Designing a minibinder against a valine-rich helical surface

The most distinctive residue at this site is an arginine. It carries a positive charge on a helical surface made up largely of valines and alanines, so a binder here has to deal with both a greasy patch and a charged group beside it. The target is a MobA-like NTP transferase domain-containing protein from Beijerinckiaceae, and the binder is a minibinder of 67 residues.

Target sequence: MLSVIVLCGFAEPVRPDAVVRTLVPLVAASVRGLVRDVILAGPQDAELGVIAEHAGCAAFESATEAAALRDAIAAARSADLMILIAGHVPQAGFFEEIEDLLNMRGSADQSGRVLKTAPVTFYERICPALAPVVGIIASQSRCAKIKIESFQQLRRAVDARKSLRARLQSIMGRPN

Starting binder sequence: NRVSQFFHLIKLFLPLSKAKSSKSKKFAEEFERKLEKIEKEAEEKGMSPEETAERVTDLYEKFLEKQ

The predicted pose of the binder on its target:
């Protein structure tokens, strides 16, 4: 099972409806027993409390991304952790691949995975490795040992060399 | 209950959607009516949490496609 941390509004501002849209598939996965807990982490003005209450999530609001991540990682209930930037929605097959990964390895401790958006630019379609990293899967214990400065520093320090094959669709900047 | 939290989250989405346009308000009211139907059926028939979440997710995705 996974603990999922959703980073809300540090990388770029995120509207409440985008946070909810990010959460829907995660809470659905929790109903199905793949996700143990979901944790929201955001800046102090992110207004996550109402959303967290409705979703049955913990919420951590801090002045810095580093502090919010440290609190969320410490609160996570599973040994396998996913950190996801809000505004990115799993495509088909995403949770099936994660389930296979966790069952095959017994945990994510062998090596983490990076989570990437679907390629959308010409350069990303030619070289899929250029697609933005919007999350990671890693062990909670490994993340807890790192002196966290930011999400980007954390993902590099975890040294996750492989990406999940399933991608995420960005909903940031989409009209309506 | 985790299914109840899922319903609460989906219902929170409706006010956010209704604020966008009068067209969105009409679709959100139709979605709300269909959501209430699923919730009632789940309670009366004792639908599994997994079946209930699947039905609601399918409805939600169809609603997003109409936007």
């Amino acid at each position: 099972m996974l603990s999922v941390i959703v980073l809300c509004g540090f990388a770029e501002p995120v509207r409440p409806d985008a946070v909810v849209r990010t959460l829907v598939p995660l809470v659905a996965a929790s109903v199905r027993g793949l996700v143990r807990d979901v944790i929201l982490a955001g800046p102090q003005d992110a207004e996550l409390g109402v959303i967290a209450e409705h979703a049955g999530c913990a919420a951590f609001e801090s002045a810095t991304e580093a502090a919010a991540l440290r609190d969320a990682i410490a609160a996570a209930r599973s040994a396998d952790l996913m950190i996801l930037i809000a505004g990115h929605v799993p495509q088909a097959g995403f949770f099936e691949e994660i389930e296979d990964l966790l069952n095959m390895r017994g945990s994510a401790d062998q090596s983490g995975r990076v989570l990437k958006t679907a390629p959308v630019t010409f350069y990303e379609r030619i070289c899929p490795a250029l697609a933005p990293v919007v999350g990671i899967i890693a062990s909670q214990s490994r993340c807890a040992k790192i002196k966290i400065e930011s999400f980007q520093q954390l993902r590099r320090a975890v040294d996750a060399r492989k990406s999940l094959r399933a991608r995420l669709q960005s909903i940031m900047g989409r009209p309506n | 209950n985790r299914v109840s939290q899922f319903f609460h989250l989906i219902k929170l989405f409706l006010p956010l959607s209704k604020a966008k346009s009068s067209k969105s308000k009409k679709f959100a009211e139709e979605f709300e009516r269909k959501l209430e139907k699923i919730e009632k059926e789940a309670e009366e028939k004792g639908m599994s949490p997994e079946e209930t979440a699947e039905r609601v997710t399918d409805l939600y995705e169809k609603f997003l496609e109409k936007q």

The arginine is R32 of the target. Around it lie target residues V20, V24, V27, A28 and V31, with P16 and D17 towards one end and H54, A55 and G56 close by. Every structure and every outcome described here is calculated, and none has been measured in a laboratory. The starting binder has no dependable placement on the target, so its contacts cannot be read, and the same holds for any mutant whose placement stays unsettled.

The first mutant carries F to H at position 6, on the binder's first helix. It is predicted to bind more weakly than the starting design, which stays the template. Neither version has a placement firm enough to show what residue 6 touches. A plausible reason is polarity: histidine is smaller and more polar than phenylalanine, and so less suited to a greasy surface.

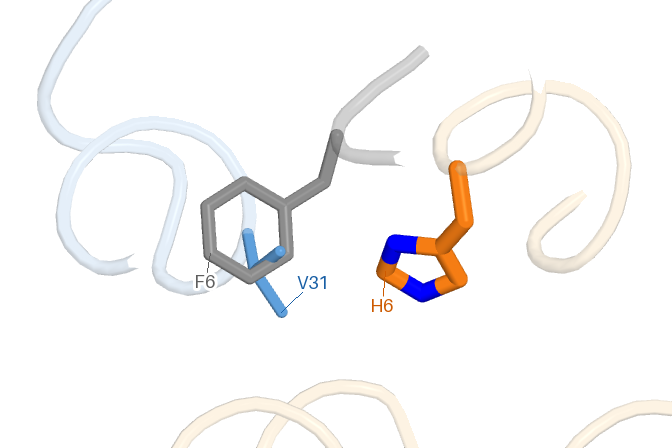
Close-up of F6H, with the old binder laid onto the new pose: old side chain gray, new one orange, and target residue V31 blue. Only one of the repeated predictions is pictured each time, with dashes for its possible hydrogen bonds; the text follows the consensus of the predictions, so the two can differ.

The next mutant combines F to M at position 6 with L to N at position 9, both on helix 1. The pair is predicted to impair binding, and the template is unchanged. No contacts can be trusted before or after. Asparagine replaces a greasy leucine with a polar group, which may be part of the cost, but the two substitutions are not separated.

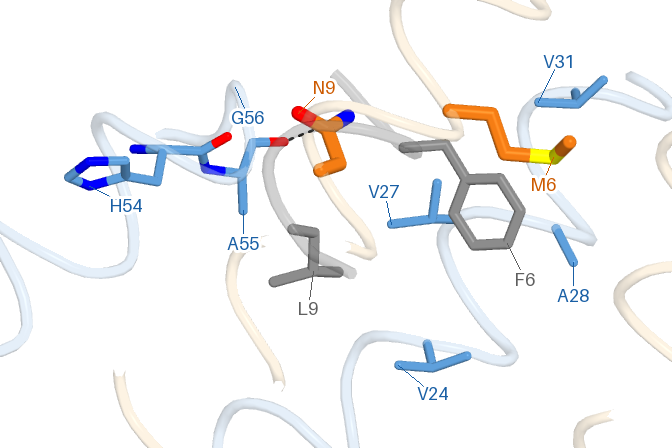
Close-up of L9N and F6M, with target residues V24, V27, A28, V31, H54, A55 and G56.

Position 9 changes again, now L to E, together with A to G at position 53 on the binder's third helix. This mutant is predicted to bind more weakly, and neither substitution is kept. The model again leaves the binder's position open. Glutamate brings a negative charge where leucine was greasy, a likely handicap near valines, though the glycine could also contribute.

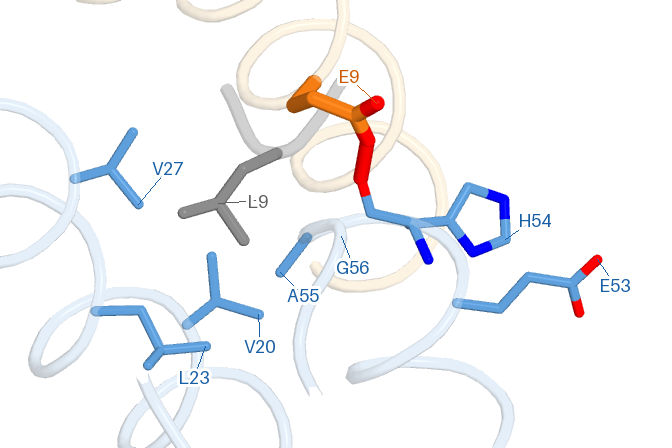
Close-up of L9E, with target residues V20, L23, V27, E53, H54, A55 and G56.

Two neighbors on helix 1 change next: H to R at position 8 and L to H at position 9. Binding is predicted to be weaker than the template's, so the template stands. With no settled placement, the contacts explain nothing directly. Losing the greasy leucine for a more polar side chain is a reasonable suspect, but arginine at position 8 arrives in the same mutant and cannot be judged alone.

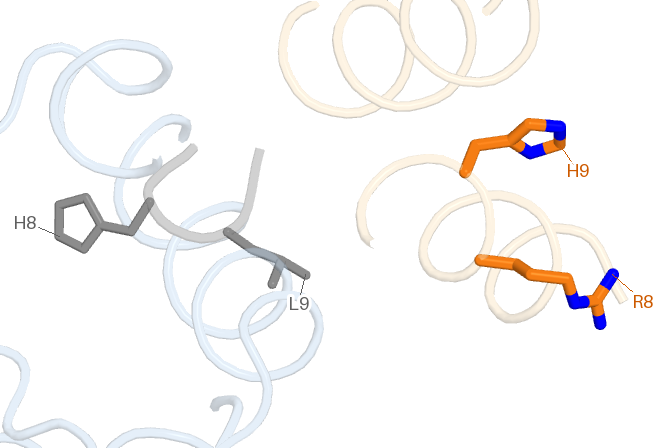
Close-up of L9H and H8R, with the old binder laid onto the new pose and no target residue close enough to be drawn.

A triple mutant follows, with V to A at position 3 and L to D at position 16 on helix 1, and E to R at position 54 on helix 3. It is predicted to bind more weakly and is set aside. There is still no reliable interface to inspect. The swap of leucine for a charged aspartate is the sharpest change in character and may matter most, although the trial does not isolate it.

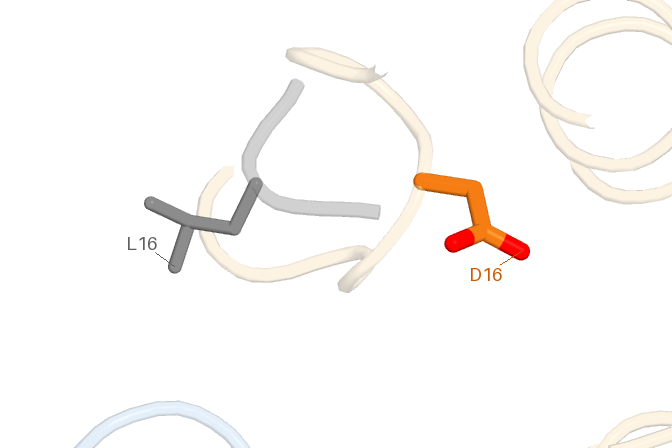
Close-up of L16D, with the old binder laid onto the new pose and no target residue close enough to be drawn.

Position 54 is then tested by itself, E to L. This single substitution is predicted to impair binding, and glutamate stays in the template. Because neither version is placed with confidence, the result has no explanation in the contacts. It does show that adding a greasy side chain is not automatically a benefit, even on a binder facing a greasy site.

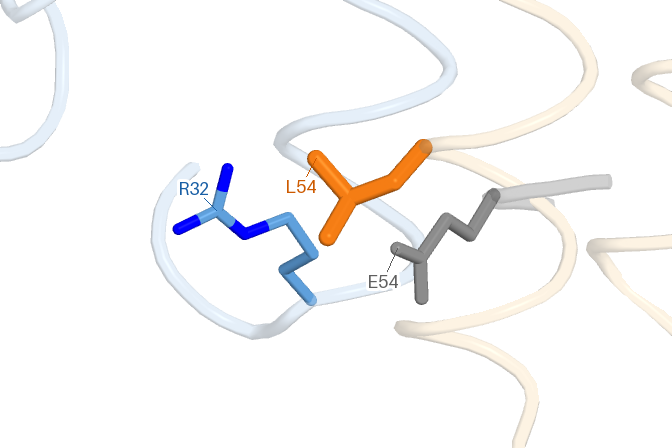
Close-up of E54L, with target residue R32.

The following mutant has L to I at position 12 on helix 1 and L to Y at position 64 on helix 3. It is predicted to bind more weakly, and both leucines remain. Isoleucine is as greasy as leucine and differs mainly in shape, while tyrosine is larger and carries a hydroxyl. With no readable contacts, the cause stays open.

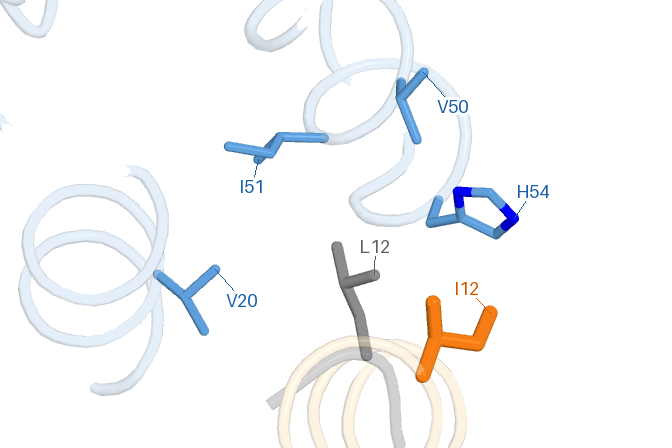
Close-up of L12I, with target residues V20, V50, I51 and H54.

Near the start of helix 3, E becomes V at position 50, with nothing else altered. The mutant is predicted to bind far more tightly, and it becomes the template. The binder now has a settled placement, in which V50 lies against the target's R32. That contact does not fully explain so large a gain, since charge alone would seem to favor glutamate beside an arginine. Because the substitution stands alone, though, the predicted improvement belongs to it.

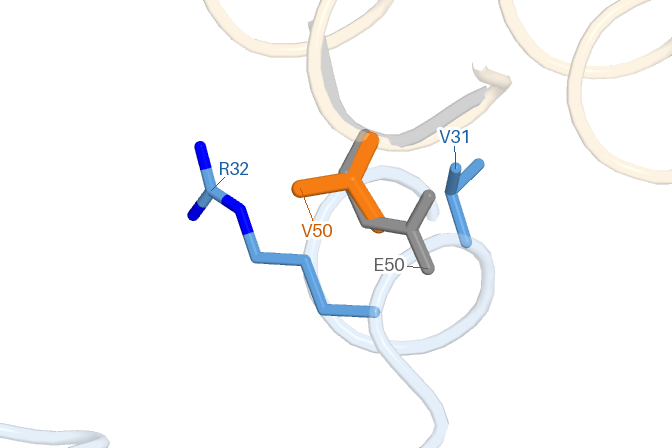
Close-up of E50V, with target residues V31 and R32.

On this template come L to Y at position 16 and K to R at position 18, both on helix 1, with E to H at position 54. The mutant is predicted to bind far more weakly, and the template keeps its residues. Before the change, L16 rests on the target's P16 and D17, while K18 and E54 have no lasting contact with the target. Afterwards the placement is lost altogether. The contacts do not show which of the three substitutions is responsible.

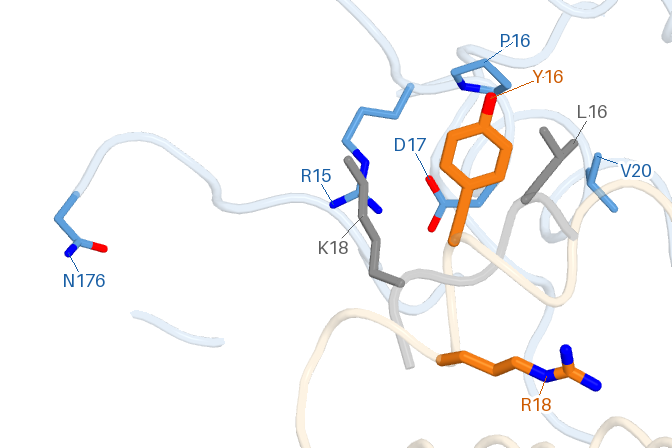
Close-up of L16Y and K18R, with target residues R15, P16, D17, V20 and N176.

The next pair is Q to N at position 5 on helix 1 and A to V at position 53 on helix 3. Together they are predicted to improve binding, and both enter the template. N5 keeps the contact that Q5 had with the target's A55 and G56. At position 53, alanine touches V31, and the valine reaches A28 as well. The larger greasy side chain probably helps, though the trial credits the pair and not the valine alone.

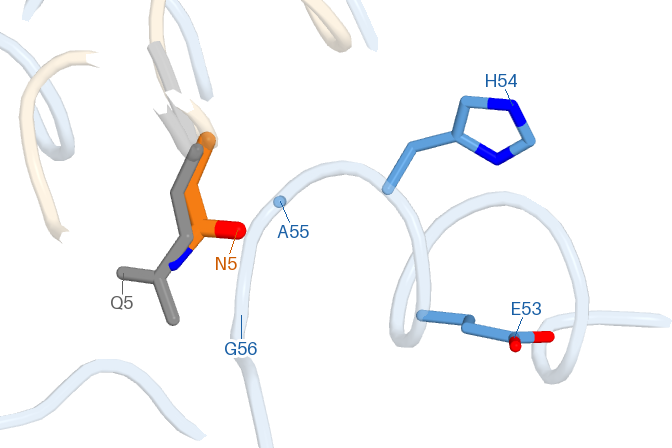
Close-up of Q5N, with target residues E53, H54, A55 and G56.

Helix 1 then takes V to L at position 3 and, once more, L to Y at position 16. This mutant is predicted to bind more tightly, and both substitutions are carried forward. The contacts do not account for the gain. Y16 touches the same P16 and D17 as the leucine did, L3 has only a glancing contact with V31 where V3 packed firmly, and F6 of the binder loses its contact with V24. Tyrosine's aromatic ring may suit the proline better, but that is only an inference.

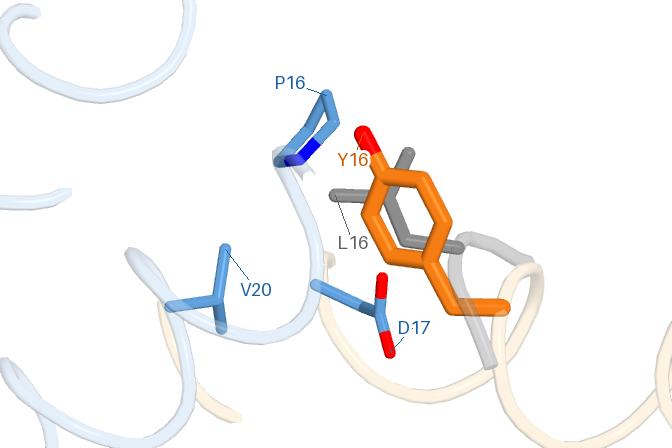
Close-up of L16Y, with target residues P16, D17 and V20.

Three substitutions come next: R to K at position 2, Y to I at position 16, and V back to A at position 53. The mutant is predicted to bind far more weakly, and the template is retained. K2 largely reproduces what R2 does, with a hydrogen bond to S30, packing on S30 and V31, and hydrogen bonding to the backbone of R36, now joined by V35. I16 loses P16, and A53 loses A28. The binder's F6 regains V24, but L12 lets go of V20 and F13 of R21. Trimming two side chains that cover the surface is the likelier source of harm, though the three changes are not separated.

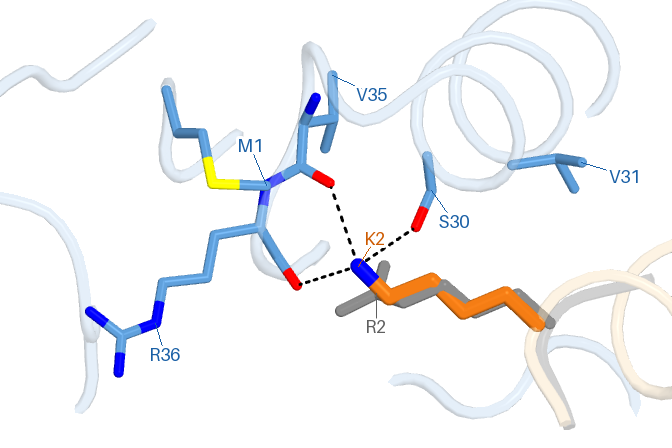
Close-up of R2K, with target residues M1, S30, V31, V35 and R36.

Helix 1 is altered at two places in the next mutant, F to P at position 6 and Y to L at position 16. Binding is predicted to be far weaker, and neither is kept. In the template, F6 packs on the target's V27 and A28, and Y16 on P16 and D17. In the mutant no dependable placement remains. Both substitutions remove an aromatic ring, a plausible common reason.

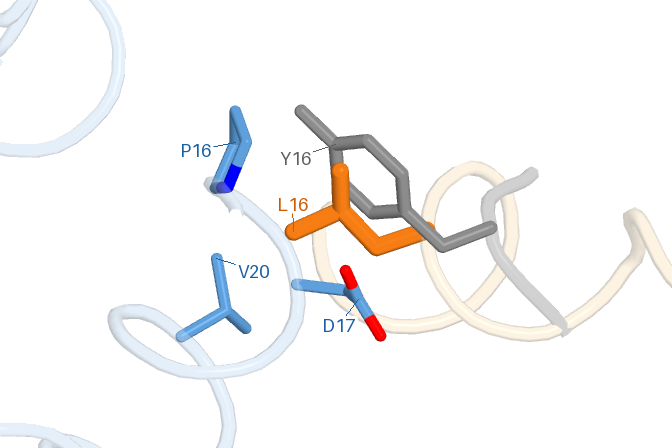
Close-up of Y16L, with the variant laid onto the earlier design's pose and target residues P16, D17 and V20.

Now N becomes D at position 5 and F becomes V at position 6. The double mutant is predicted to bind far more weakly, so the template stands. N5 had been resting on A55 and G56, and F6 on V27 and A28, and the placement that held these contacts is gone. Valine is greasy but much smaller than phenylalanine, which suggests that bulk matters at position 6. The new charge at position 5 may also contribute.

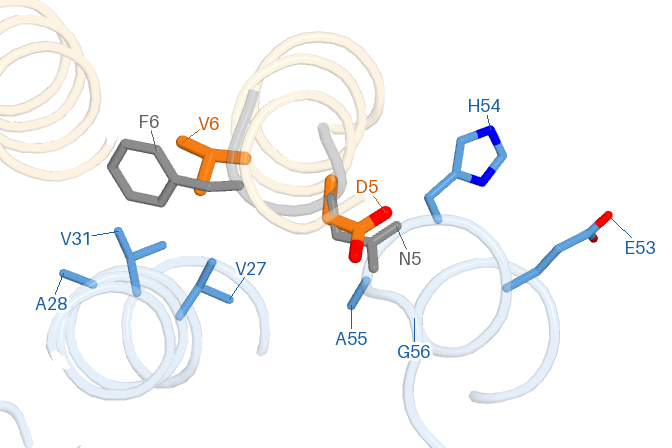
Close-up of N5D and F6V, with target residues V27, A28, V31, E53, H54, A55 and G56.

Another triple mutant has F to D at position 13 on helix 1, K to Q at position 23 on helix 2, and T to E at position 57 on helix 3. It is predicted to bind about as well as the template, which is left as it is. D13 keeps V20 but loses R21, a contact that L64 of the binder picks up. Residue 23 has no lasting contact in either version. T57 merely grazes A28, whereas E57 packs on it and forms a salt bridge with R32. One reading is that the new charge pairing offsets the loss of the phenylalanine.

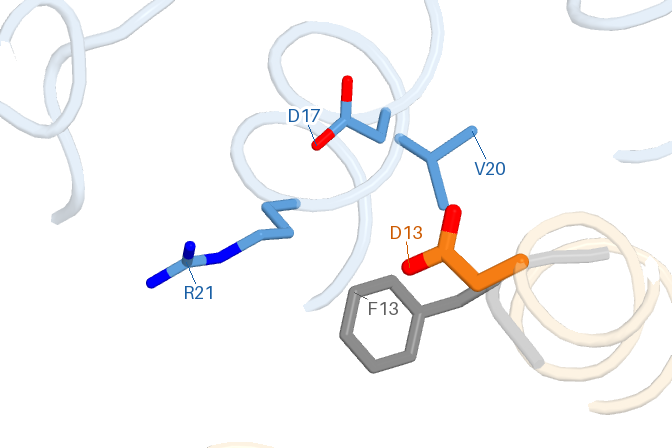
Close-up of F13D, with target residues D17, V20 and R21.

The same T to E at position 57 returns, this time with H to R at position 8 and Q to I at position 67, in the tail after helix 3. This mutant is predicted to bind more tightly, and all three substitutions join the template. E57 again packs on A28 and pairs with R32. R8 keeps the contact H8 had with the target's H54, residue 67 has no steady contact before or after, and F13, intact here, adds D17. Opposite charges meeting at R32 offer the clearest explanation, without proving that E57 alone earns the gain.

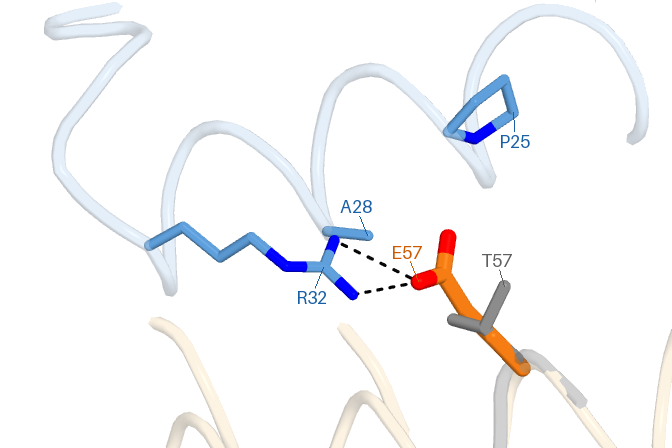
Close-up of T57E, with target residues P25, A28 and R32.

Finally, helix 1 receives L to I at position 12 and Y to D at position 16. The mutant is predicted to bind more weakly and is not adopted. I12 keeps V20, I51 and H54 and adds V50, so its contacts do not look worse. D16 loses both P16 and D17. Some neighbors shift: F6 gains V24, F13 exchanges R21 for P16, and L64 gains R21. The likely cost is a negative charge placed near the target's own negative D17.

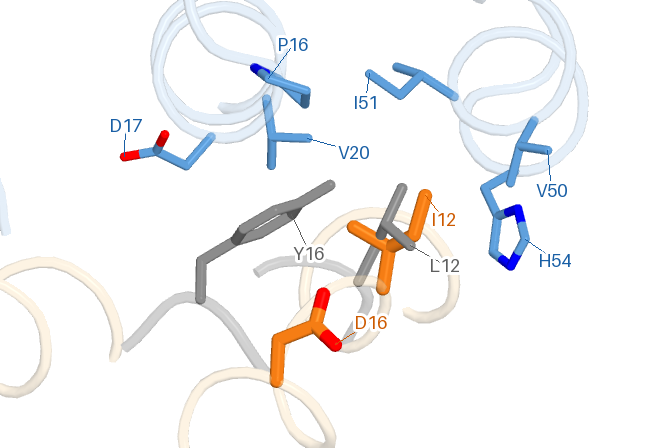
Close-up of L12I and Y16D, with target residues P16, D17, V20, V50, I51 and H54.

The best design is therefore the mutant that brought in R8, E57 and I67, on top of L3, N5, Y16, V50 and V53 from earlier. It is predicted to bind far more tightly than the starting design.

Final binder sequence: NRLSNFFRLIKLFLPYSKAKSSKSKKFAEEFERKLEKIEKEAEEKGMSPVETVERVEDLYEKFLEKI

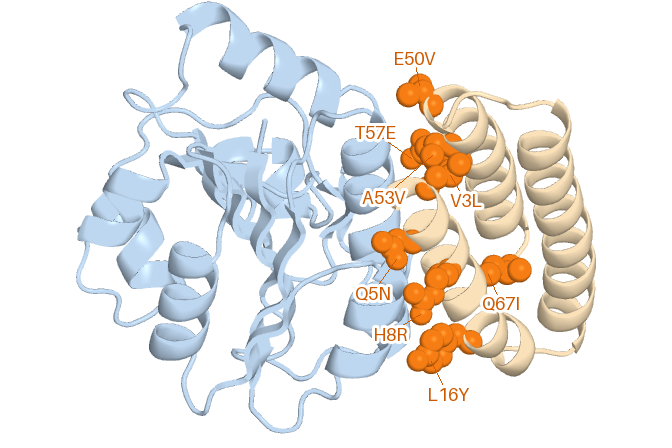
The whole final complex, with the target pale blue, the binder pale orange, and the side chains that differ from the start shown as orange spheres.

What this target wants, as far as the predictions go, is a greasy first helix backed by a third helix that is greasy in places and negatively charged at one. On helix 1, L9 sits at the center, against V20, L23, V24, V27 and A55 of the target, and every polar or charged replacement tried there comes in a weaker mutant. Position 6 favors a large aromatic side chain against V27 and A28; histidine, methionine, proline and valine all appear in weaker mutants. L12, on V20, I51 and H54, is best left as leucine, though isoleucine was never tested alone.

Position 16 favors tyrosine against P16 and D17 in the present template, but its effect depends on context, since tyrosine also appears in one much weaker mutant. Aspartate is best avoided there. At the start of the helix, R2 hydrogen-bonds to S30 and to the backbone of S30 and R36, so a long, positively charged side chain suits it; lysine keeps similar contacts, and its own effect is unresolved. A small, uncharged asparagine at position 5 fits beside A55 and G56.

On helix 3, valine at position 50 has the firmest support, because it was tested alone. Valine at 53 is favored over alanine for covering A28 and V31, and glutamate at 57 for pairing with R32, though both arrived with other changes. Position 54 is best left as glutamate, since leucine alone weakens predicted binding. Overall, the predictions favor filling the valine surface with bulky greasy side chains, answering R32 with a negative charge from position 57, and keeping negative charge away from D17.